# Side-chain replacements in a nanobody against a peptide ABC transporter substrate-binding protein

The target was a peptide ABC transporter substrate-binding protein from Pseudomonadota.

Target sequence: MRDIRESDWKVLRRLHPLALDRYCERTLGECVQIATGGAESAHARYLALYRLVQARDKTLGMAFDNPRRSTAIMTLISLARLDLLTASELDALSDETREAILRALEPLD

Starting nanobody, numbered sequentially rather than by an antibody scheme: QLQLVESGGGLVQAGGSMRLSCAASRNFSFNRAGWHRQAPGKQRELVAKILLGSTSYADSVKGRFTISRDNTKNTVYLQMNSLKVEDTAVYYCAAYDGMYEQTYWGQGTQVTVSS

The two are predicted to dock like this:
């Protein structure tokens, strides 16, 4: 894993709390949909909610663990894979780091 | 679950223009999205895609088609100009949802270009 440039590290430190809030907002939206969902019994909705929160918390721990300079590029890749970063935010990174992130994302086709 | 609904298709004369829309069922940014098409008797082919601010196009449509998005409307668009009879196909919207790590597809919208 390449060492991160200090400028890219500073960008990650700024983006990290924004991405965390976006992840939590999406998760809360999913929770509302389950809790108020149509035909399912209350017990089924309770279990679905419990399972969703557990799964999302596992992902949160893995993707948002306290970032270090040595793992920062992998953290950025994880956030991008979860659709938590915008194109304009990626533009604040060096070209080298941005291209590494884009290469690591799976192609749509 | 993410649902994608295409609209805007129909009949148009060669040389004309048409804009397709693909709306998501929830707040969704279309960071990794694309349009595919399938003409009768042919395999589905990628026409245009967005990957985090970069766009790319099939050679057959470069300069004529433009993919764009409006995140405030949870919609991705395909602007099709200078349409040709060979553009006749069912057009499908596809988007990758990172929360479920899956690609979702719309049901398609027919575009017919008459000479």
């Amino acid at each position: 894993m390449r060492d991160i440039r200090e400028s890219d590290w500073k960008v990650l430190r700024r983006l990290h709390p924004l991405a965390l809030d976006r992840y939590c907002e999406r998760t809360l939206g999913e929770c509302v949909q389950i809790a108020t969902g149509g035909a399912e019994s209350a017990h089924a909705r309770y279990l679905a909610l419990y399972r969703l929160v557990q799964a999302r918390d596992k992902t949160l721990g893995m993707a948002f663990d306290n970032p270090r300079r040595s793992t920062a590029i992998m953290t950025l890749i994880s956030l991008a894979r979860l659709d938590l970063l915008t194109a304009s935010e990626l533009d604040a990174l060096s070209d080298e780091t941005r291209e590494a992130i884009l290469r690591a994302l799976e192609p749509l086709d | 679950q993410l649902q994608l609904v295409e609209s805007g298709g129909g009949l148009v004369q060669a040389g004309g223009s048409m804009r397709l829309s693909c709306a998501a069922s929830r707040n969704f940014s279309f960071n990794r999205a694309g349009w595919h098409r399938q003409a009768p008797g042919k395999q589905r082919e990628l026409v245009a895609k967005i990957l985090l601010g970069s766009t790319s196009y099939a050679d057959s449509v470069k300069g004529r088609f433009t993919i764009s998005r409006d995140n405030t409307k949870n919609t991705v668009y395909l602007q099709m100009n200078s349409l040709k009879v060979e553009d006749t196909a069912v057009y499908y919207c596809a988007a990758y949802d990172g929360m479920y790590e899956q690609t979702y597809w719309g049901q398609g919208t027919q575009v017919t270009v008459s000479s």

All structures and changes in binding here came from computation, not from measurement.

## 1. S29P/S54R

The replacements were S29P in CDR1 and S54R in CDR2. The starting nanobody could not be placed reliably on the target, so neither serine had known partners. The S29P/S54R variant showed improved predicted binding and became the incumbent.

R54 formed a salt bridge with target E99 and rested against target L102, though it also came near the positive target R98. P29 only grazed target R26 and D83. The salt bridge may have helped, as may a loop stiffened by proline, but their effects could not be separated.

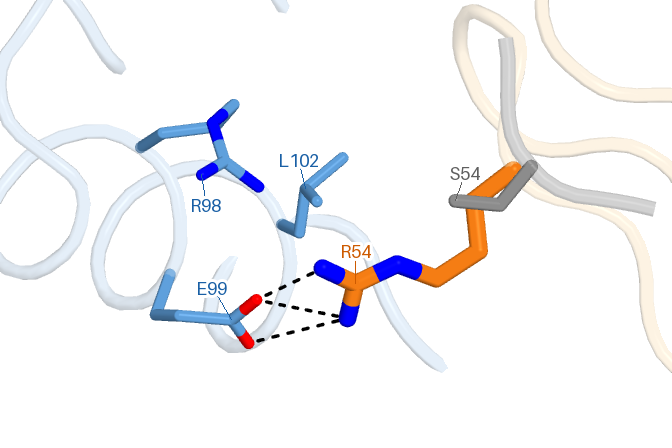
S54R beside target R98, E99 and L102, with the old side chain gray, the new one orange and target residues blue. Dashes in these pictures mark polar contacts in a single prediction; the text goes by what most predictions agree on, which may be fewer bonds.

## 2. L52D/D97N

Binder L52 in CDR2 sat among target T86, L90, L102 and L105, while D97 in CDR3 lay near another acid, target D83. After L52D/D97N, the binder was predicted to bind far more loosely, and the incumbent stayed.

No dependable pose remained. Burying a carboxylate among leucines is costly, which made L52D a reasonable suspect, although D97N could also have contributed.

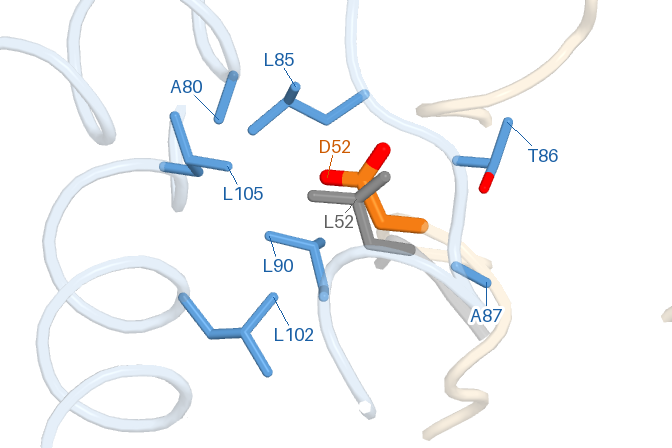
L52D amid target T86, A87, L90, L102 and L105.

## 3. D97K

D97K alone reversed the charge that the binder held near target D83. Put simply, the binder was expected to stick much less tightly, and the replacement was dropped.

On paper, lysine would have turned repulsion into attraction, yet the variant had no well-defined placement. The contacts did not explain this result.

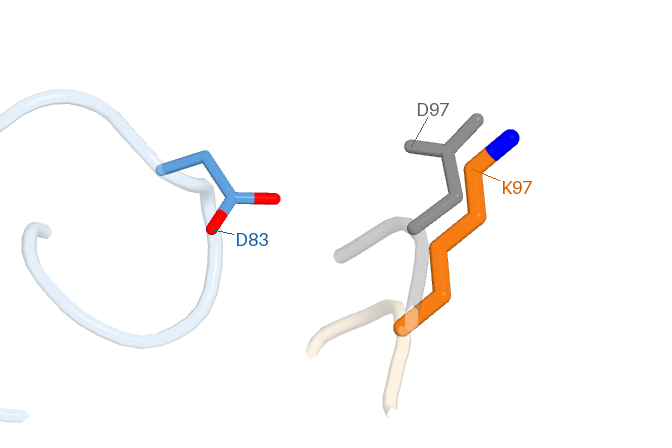
D97K next to target D83.

## 4. A33I/G98F/M99E

In the incumbent, A33 in CDR1 brushed target L108. In CDR3, G98 made a backbone hydrogen bond to target D83, and M99 lay against target Y23 and R56. Under A33I/G98F/M99E, computed affinity went down, so none was kept.

The binding geometry became uncertain. Added bulk at 33 or 98, or a charge in place of methionine, could each have disturbed the fit.

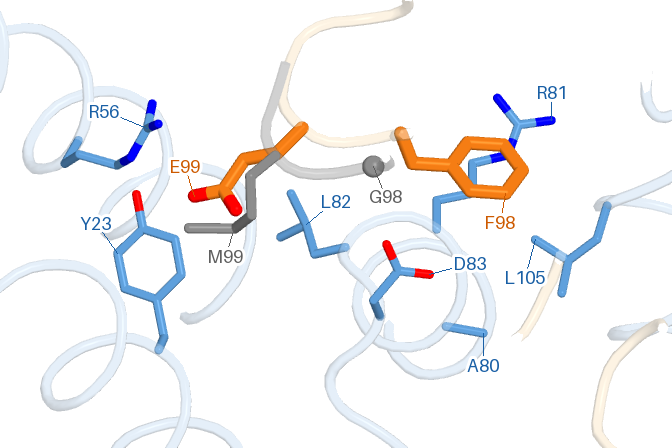
M99E and G98F laid onto the earlier design's pose, near target Y23, R56, L82 and D83.

## 5. G53S

G53S added a small polar side chain in CDR2, where glycine had only skimmed target A87. The short version for G53S: much better predicted binding, and a new incumbent.

S53 hydrogen-bonded to target D91. Elsewhere, binder P29 settled against target D83 and T86, and binder R54 was no longer close to target R98, although binder R26 now approached the like-charged target R26. The gain probably came from the new bond, a less flexible loop, or both.

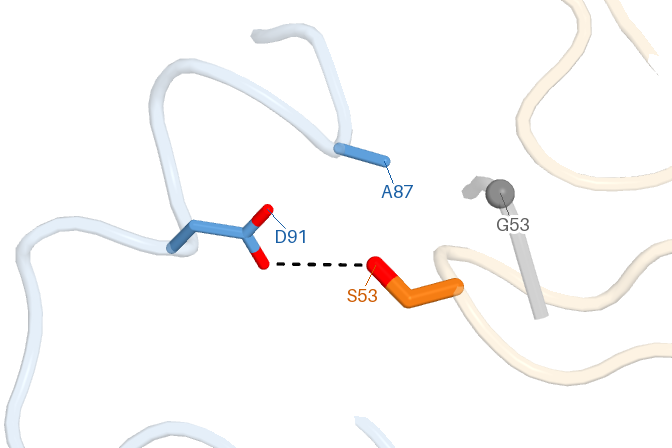
G53S with target A87 and D91.

## 6. L51I/Y100S/E101R

Binder L51 in CDR2 contacted target L102, L105, E106 and P107. In CDR3, Y100 hydrogen-bonded to target E30, and E101 had no consistent partner. The L51I/Y100S/E101R variant showed improved binding in the model, and all three replacements were carried forward.

I51 kept contact with target L105 and E106, S100 just reached target R56, and R101 had no lasting contact. Binder R26 left its like-charged neighbour to pack against and hydrogen-bond with target Q33, while P29 moved from target D83 and T86 to target R26. Since the replaced positions lost contacts overall, the benefit may have lain in this CDR1 adjustment, with no single replacement identifiable as its cause.

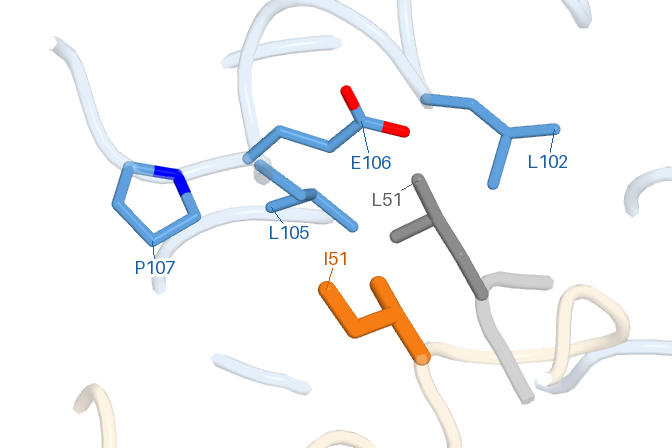
L51I against target L102, L105, E106 and P107.

## 7. R54S/S100R

Binder R54 paired with target E99 and leaned on target L102, whereas S100 made only glancing contact with target R56. After R54S/S100R, the binder was expected to bind far more loosely, and the incumbent stood.

S54 still touched target L102 but lacked the salt bridge. R100 gained one with target E30, at the price of lying near the positive target R56. The hydrogen bond from binder R26 to target Q33 also disappeared. Either the lost pairing or the new repulsion could have mattered.

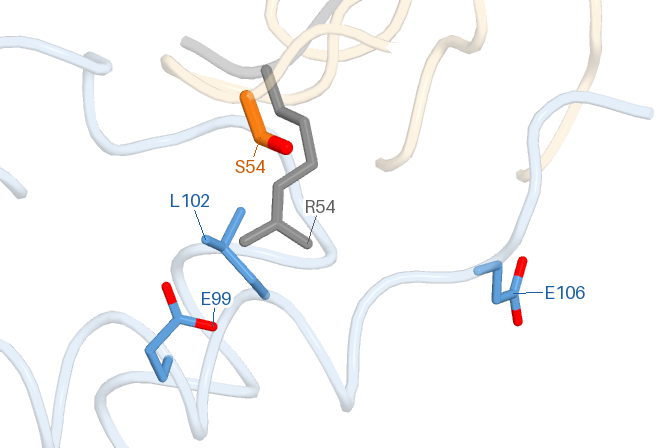
R54S near target E99, L102 and E106.

## 8. S100E

S100E put an acid in place of the CDR3 serine that grazed target R56. Put simply, the modelled binder stuck much less tightly, so serine stayed.

E100 formed a salt bridge with target R56 but sat near target E30, mirroring the arginine's difficulty, and binder R26 again lost its bond to target Q33. With opposite target charges flanking this position, either sign apparently met repulsion along with attraction.

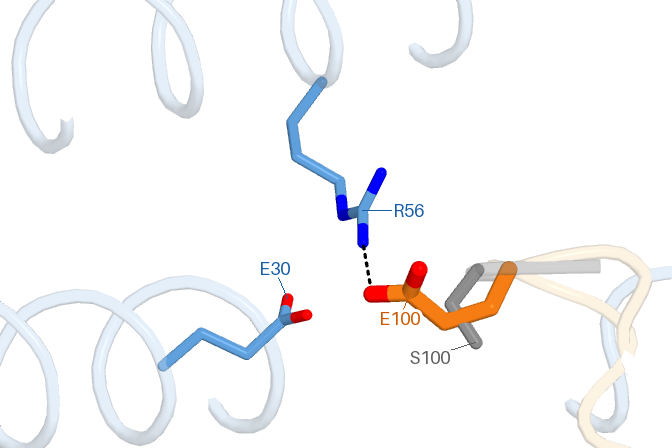
S100E with target E30 and R56.

## 9. R32P

R32P replaced a CDR1 arginine that hydrogen-bonded to the backbone of target R81, formed a salt bridge with target D83 and lay against target L105. The short version: far worse predicted binding, and no change of incumbent.

The variant could not be docked with confidence. Proline could supply neither the charge nor the hydrogen-bond donors, and it may also have distorted the loop.

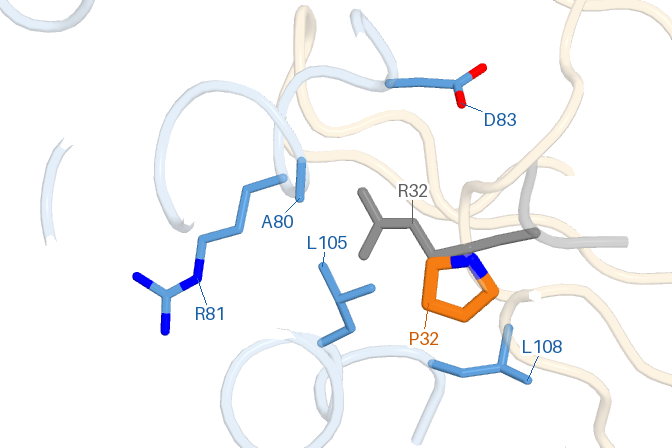
R32P beside target R81, D83 and L105.

## 10. R26G/R32W

Both replacements removed CDR1 arginines. Binder R26 contacted target E30 and hydrogen-bonded to target Q33, while R32 engaged target R81, D83 and L105. Under R26G/R32W, predicted affinity fell sharply, and the pair was discarded.

G26 had no stable contact, and W32 rested on target L108 instead of the arginine's partners. Binder P29 lost target R26, and M99 lost its packing against target R56. Aromatic bulk seemed a poor substitute for polar contacts, though the damage could not be divided between the two sites.

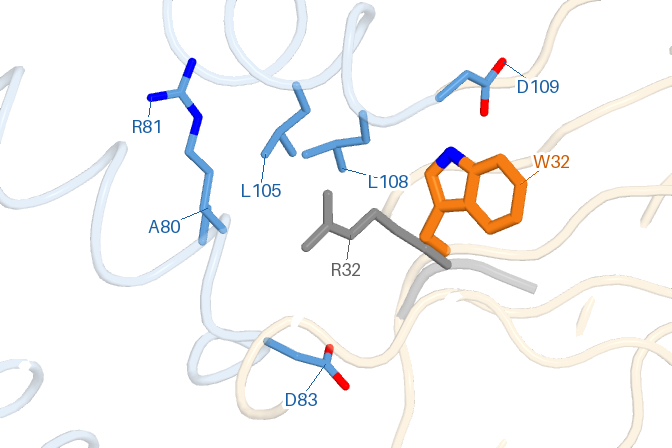
R32W among target R81, D83, L105 and L108.

## 11. R26K

R26K kept the positive charge where the binder's arginine lay along target E30 and Q33. The R26K variant showed reduced predicted binding and was not retained.

K26 scarcely reached target Q33 and made no hydrogen bond to it. Binder I51 gained target L102, but P29 and N31 lost packing against target R26 and D83, respectively. Charge alone appeared insufficient here, perhaps because lysine lacks the reach and broad hydrogen-bonding head of arginine.

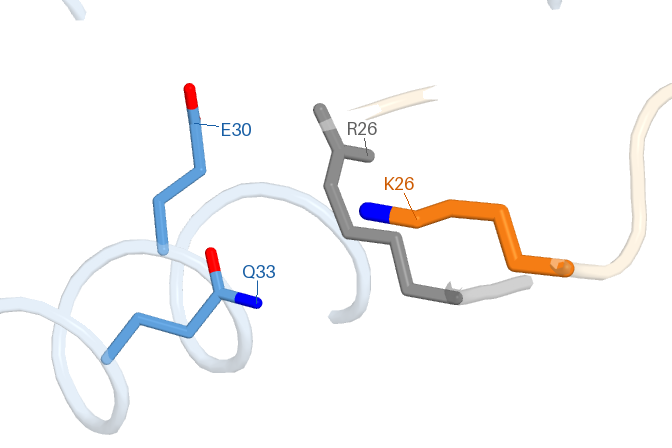
Binder R26K alongside target E30 and Q33.

## 12. M99Q

Binder M99 nestled among target Y23, R26, R56 and L82, with a backbone hydrogen bond to that R56. After M99Q, the binder was computed to bind far more loosely, so methionine remained.

Q99 kept only target Y23 and R26, and binder R26 came away from target Q33. Glutamine is about as long as methionine, but its amide probably suited this site poorly, since a tyrosine ring, a leucine and arginine stems offer largely nonpolar surfaces.

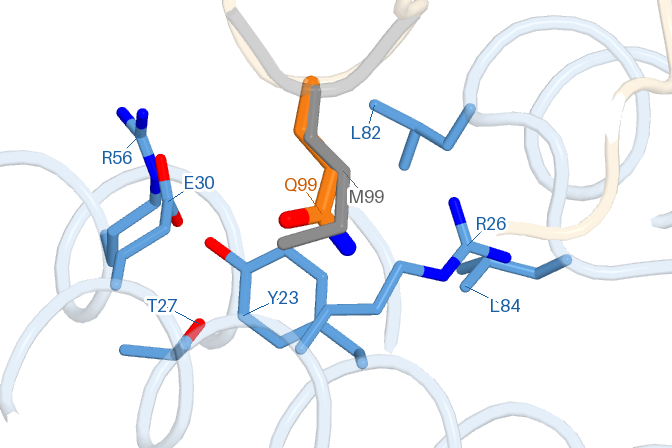
M99Q among target Y23, R26, R56 and L82.

## 13. N31D

N31D changed a CDR1 asparagine that lay against target D83 and hydrogen-bonded to the backbone of target L85. Put simply, it was predicted to make the binder stick less tightly, and it was left out.

D31 still touched target D83, now acid against acid, and the backbone bond was gone. Binder L52 also lost target A87. With shape almost unchanged, the likely causes were repulsion and the missing amide donor.

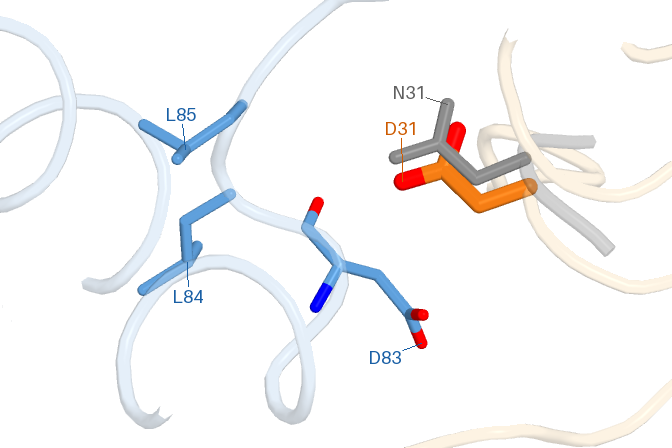
N31D by target D83, L84 and L85.

## 14. P29S/R54S/S100Y

This variant restored three starting residues. In the incumbent, P29 touched target R26, R54 engaged target E99 and L102, and S100 brushed target R56. The short version for P29S/R54S/S100Y: much worse computed binding, so the incumbent held.

S29 grazed target T86, S54 kept only target L102, and Y100 hydrogen-bonded to target E30. Binder S53 regained its bond to target D91, but binder R26 left target Q33 and approached target R26. Both variants containing R54S lost the salt bridge and fared badly, which suggested that it mattered without isolating it.

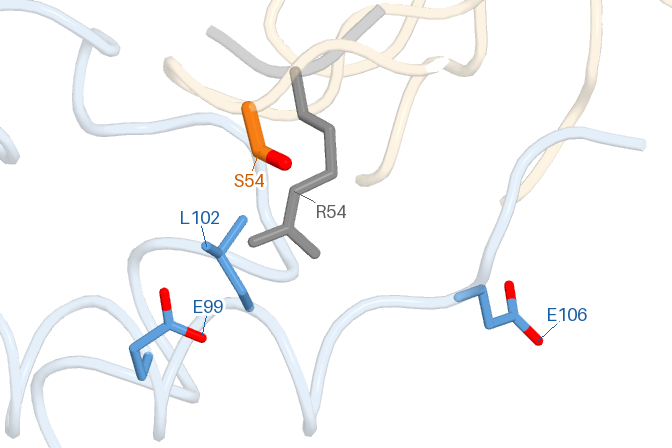
R54S in the triple variant, with target E99, L102 and E106.

## 15. R32H/R54H/G98W

Each CDR received one replacement. Binder R32 and R54 had formed salt bridges with target D83 and E99, respectively, and G98 had a backbone hydrogen bond to target D83. Under R32H/R54H/G98W, modelled affinity dropped steeply, and the variant was set aside.

No trustworthy pose emerged. Histidine, being shorter and mostly neutral, was unlikely to sustain either bridge, and tryptophan may not have fitted where glycine did.

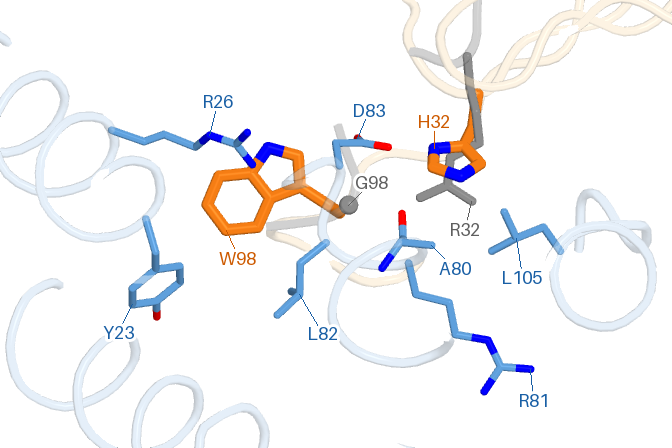
R32H and G98W near target Y23, R81, D83 and L105.

## 16. S53E/M99V

In this incumbent, S53 only lightly touched target A87, while M99 sat among target Y23, R26, R56 and L82. The S53E/M99V variant showed reduced binding in the prediction and was not adopted.

E53 formed a salt bridge with target R98 and touched target L102, but lay near the acidic target D91. V99 preserved methionine's packing partners without the backbone hydrogen bond, and several CDR1 contacts lapsed. The repulsion or the lost contacts could have accounted for the decline.

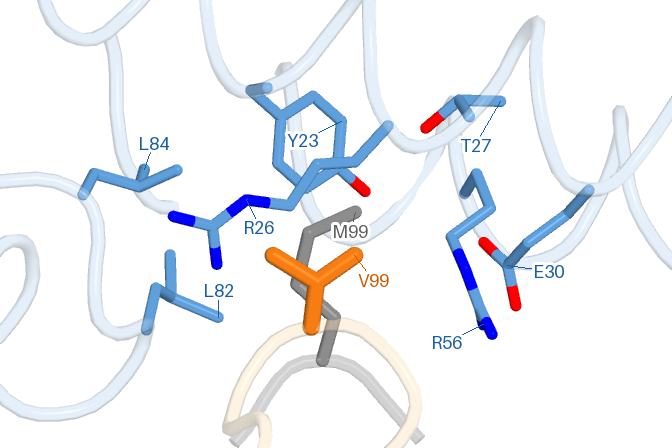
M99V with target Y23, R26, R56 and L82.

## 17. S53T/R54K/S100R

Binder S53 and S100 made faint contact with target A87 and R56, respectively, and R54 held target E99 and L102. Put simply, S53T/R54K/S100R was expected to make the binder stick far less tightly, and the incumbent was kept.

T53 pressed against target A87, and K54 paired with target E106 instead. R100 again bridged to target E30 while lying near target R56, and binder R26 lost its bond to target Q33. This fitted the idea that charge at 100 was unfavorable, although the CDR2 replacements may have shared the blame.

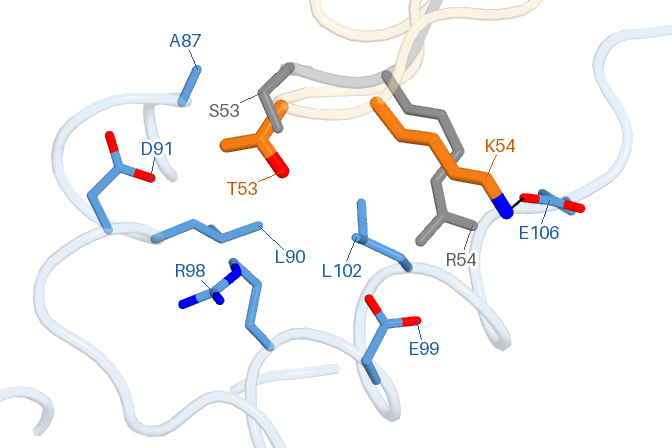
R54K and S53T near target A87, E99, L102 and E106.

## The best design and what the predictions favored

Variant 6 was the best overall, carrying S29P/L51I/G53S/S54R/Y100S/E101R. It had a confidently modelled interface and far better predicted binding than the start.

Final sequence: QLQLVESGGGLVQAGGSMRLSCAASRNFPFNRAGWHRQAPGKQRELVAKIILSRTSYADSVKGRFTISRDNTKNTVYLQMNSLKVEDTAVYYCAAYDGMSRQTYWGQGTQVTVSS

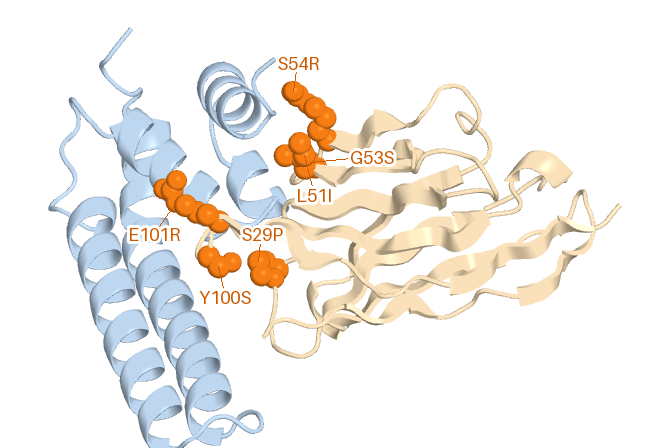
The whole final complex, with the target pale blue, the binder pale orange and side chains that differ from the start as orange spheres.

The predictions favored hydrophobic side chains at two patches. Binder L52 lay against target L90, L102 and L105, with I51 alongside, and M99 occupied the site formed by target Y23, R26, R56 and L82. The target loop around D83 called for polar partners: a neutral amide at binder 31, arginine at 32 and a backbone hydrogen bond from G98. Arginine also suited binder 26, reaching target Q33, and probably 54, pairing with target E99.

Serine was strongly favored over glycine at binder 53, even though its bond to target D91 did not persist in the final model. P29, I51, S100 and R101 arrived only in combinations, so their individual worth remained uncertain.

The predictions disfavored an acid at binder 31, proline at 32, glutamine at 99 and lysine at 26 or 97, even though D97 sat near target acids. They also disfavored an acid at 100 and, judging only from combined replacements, arginine at 100 and an acid at 52. A new salt bridge was no guarantee of better predicted binding when the same side chain also lay beside a like charge.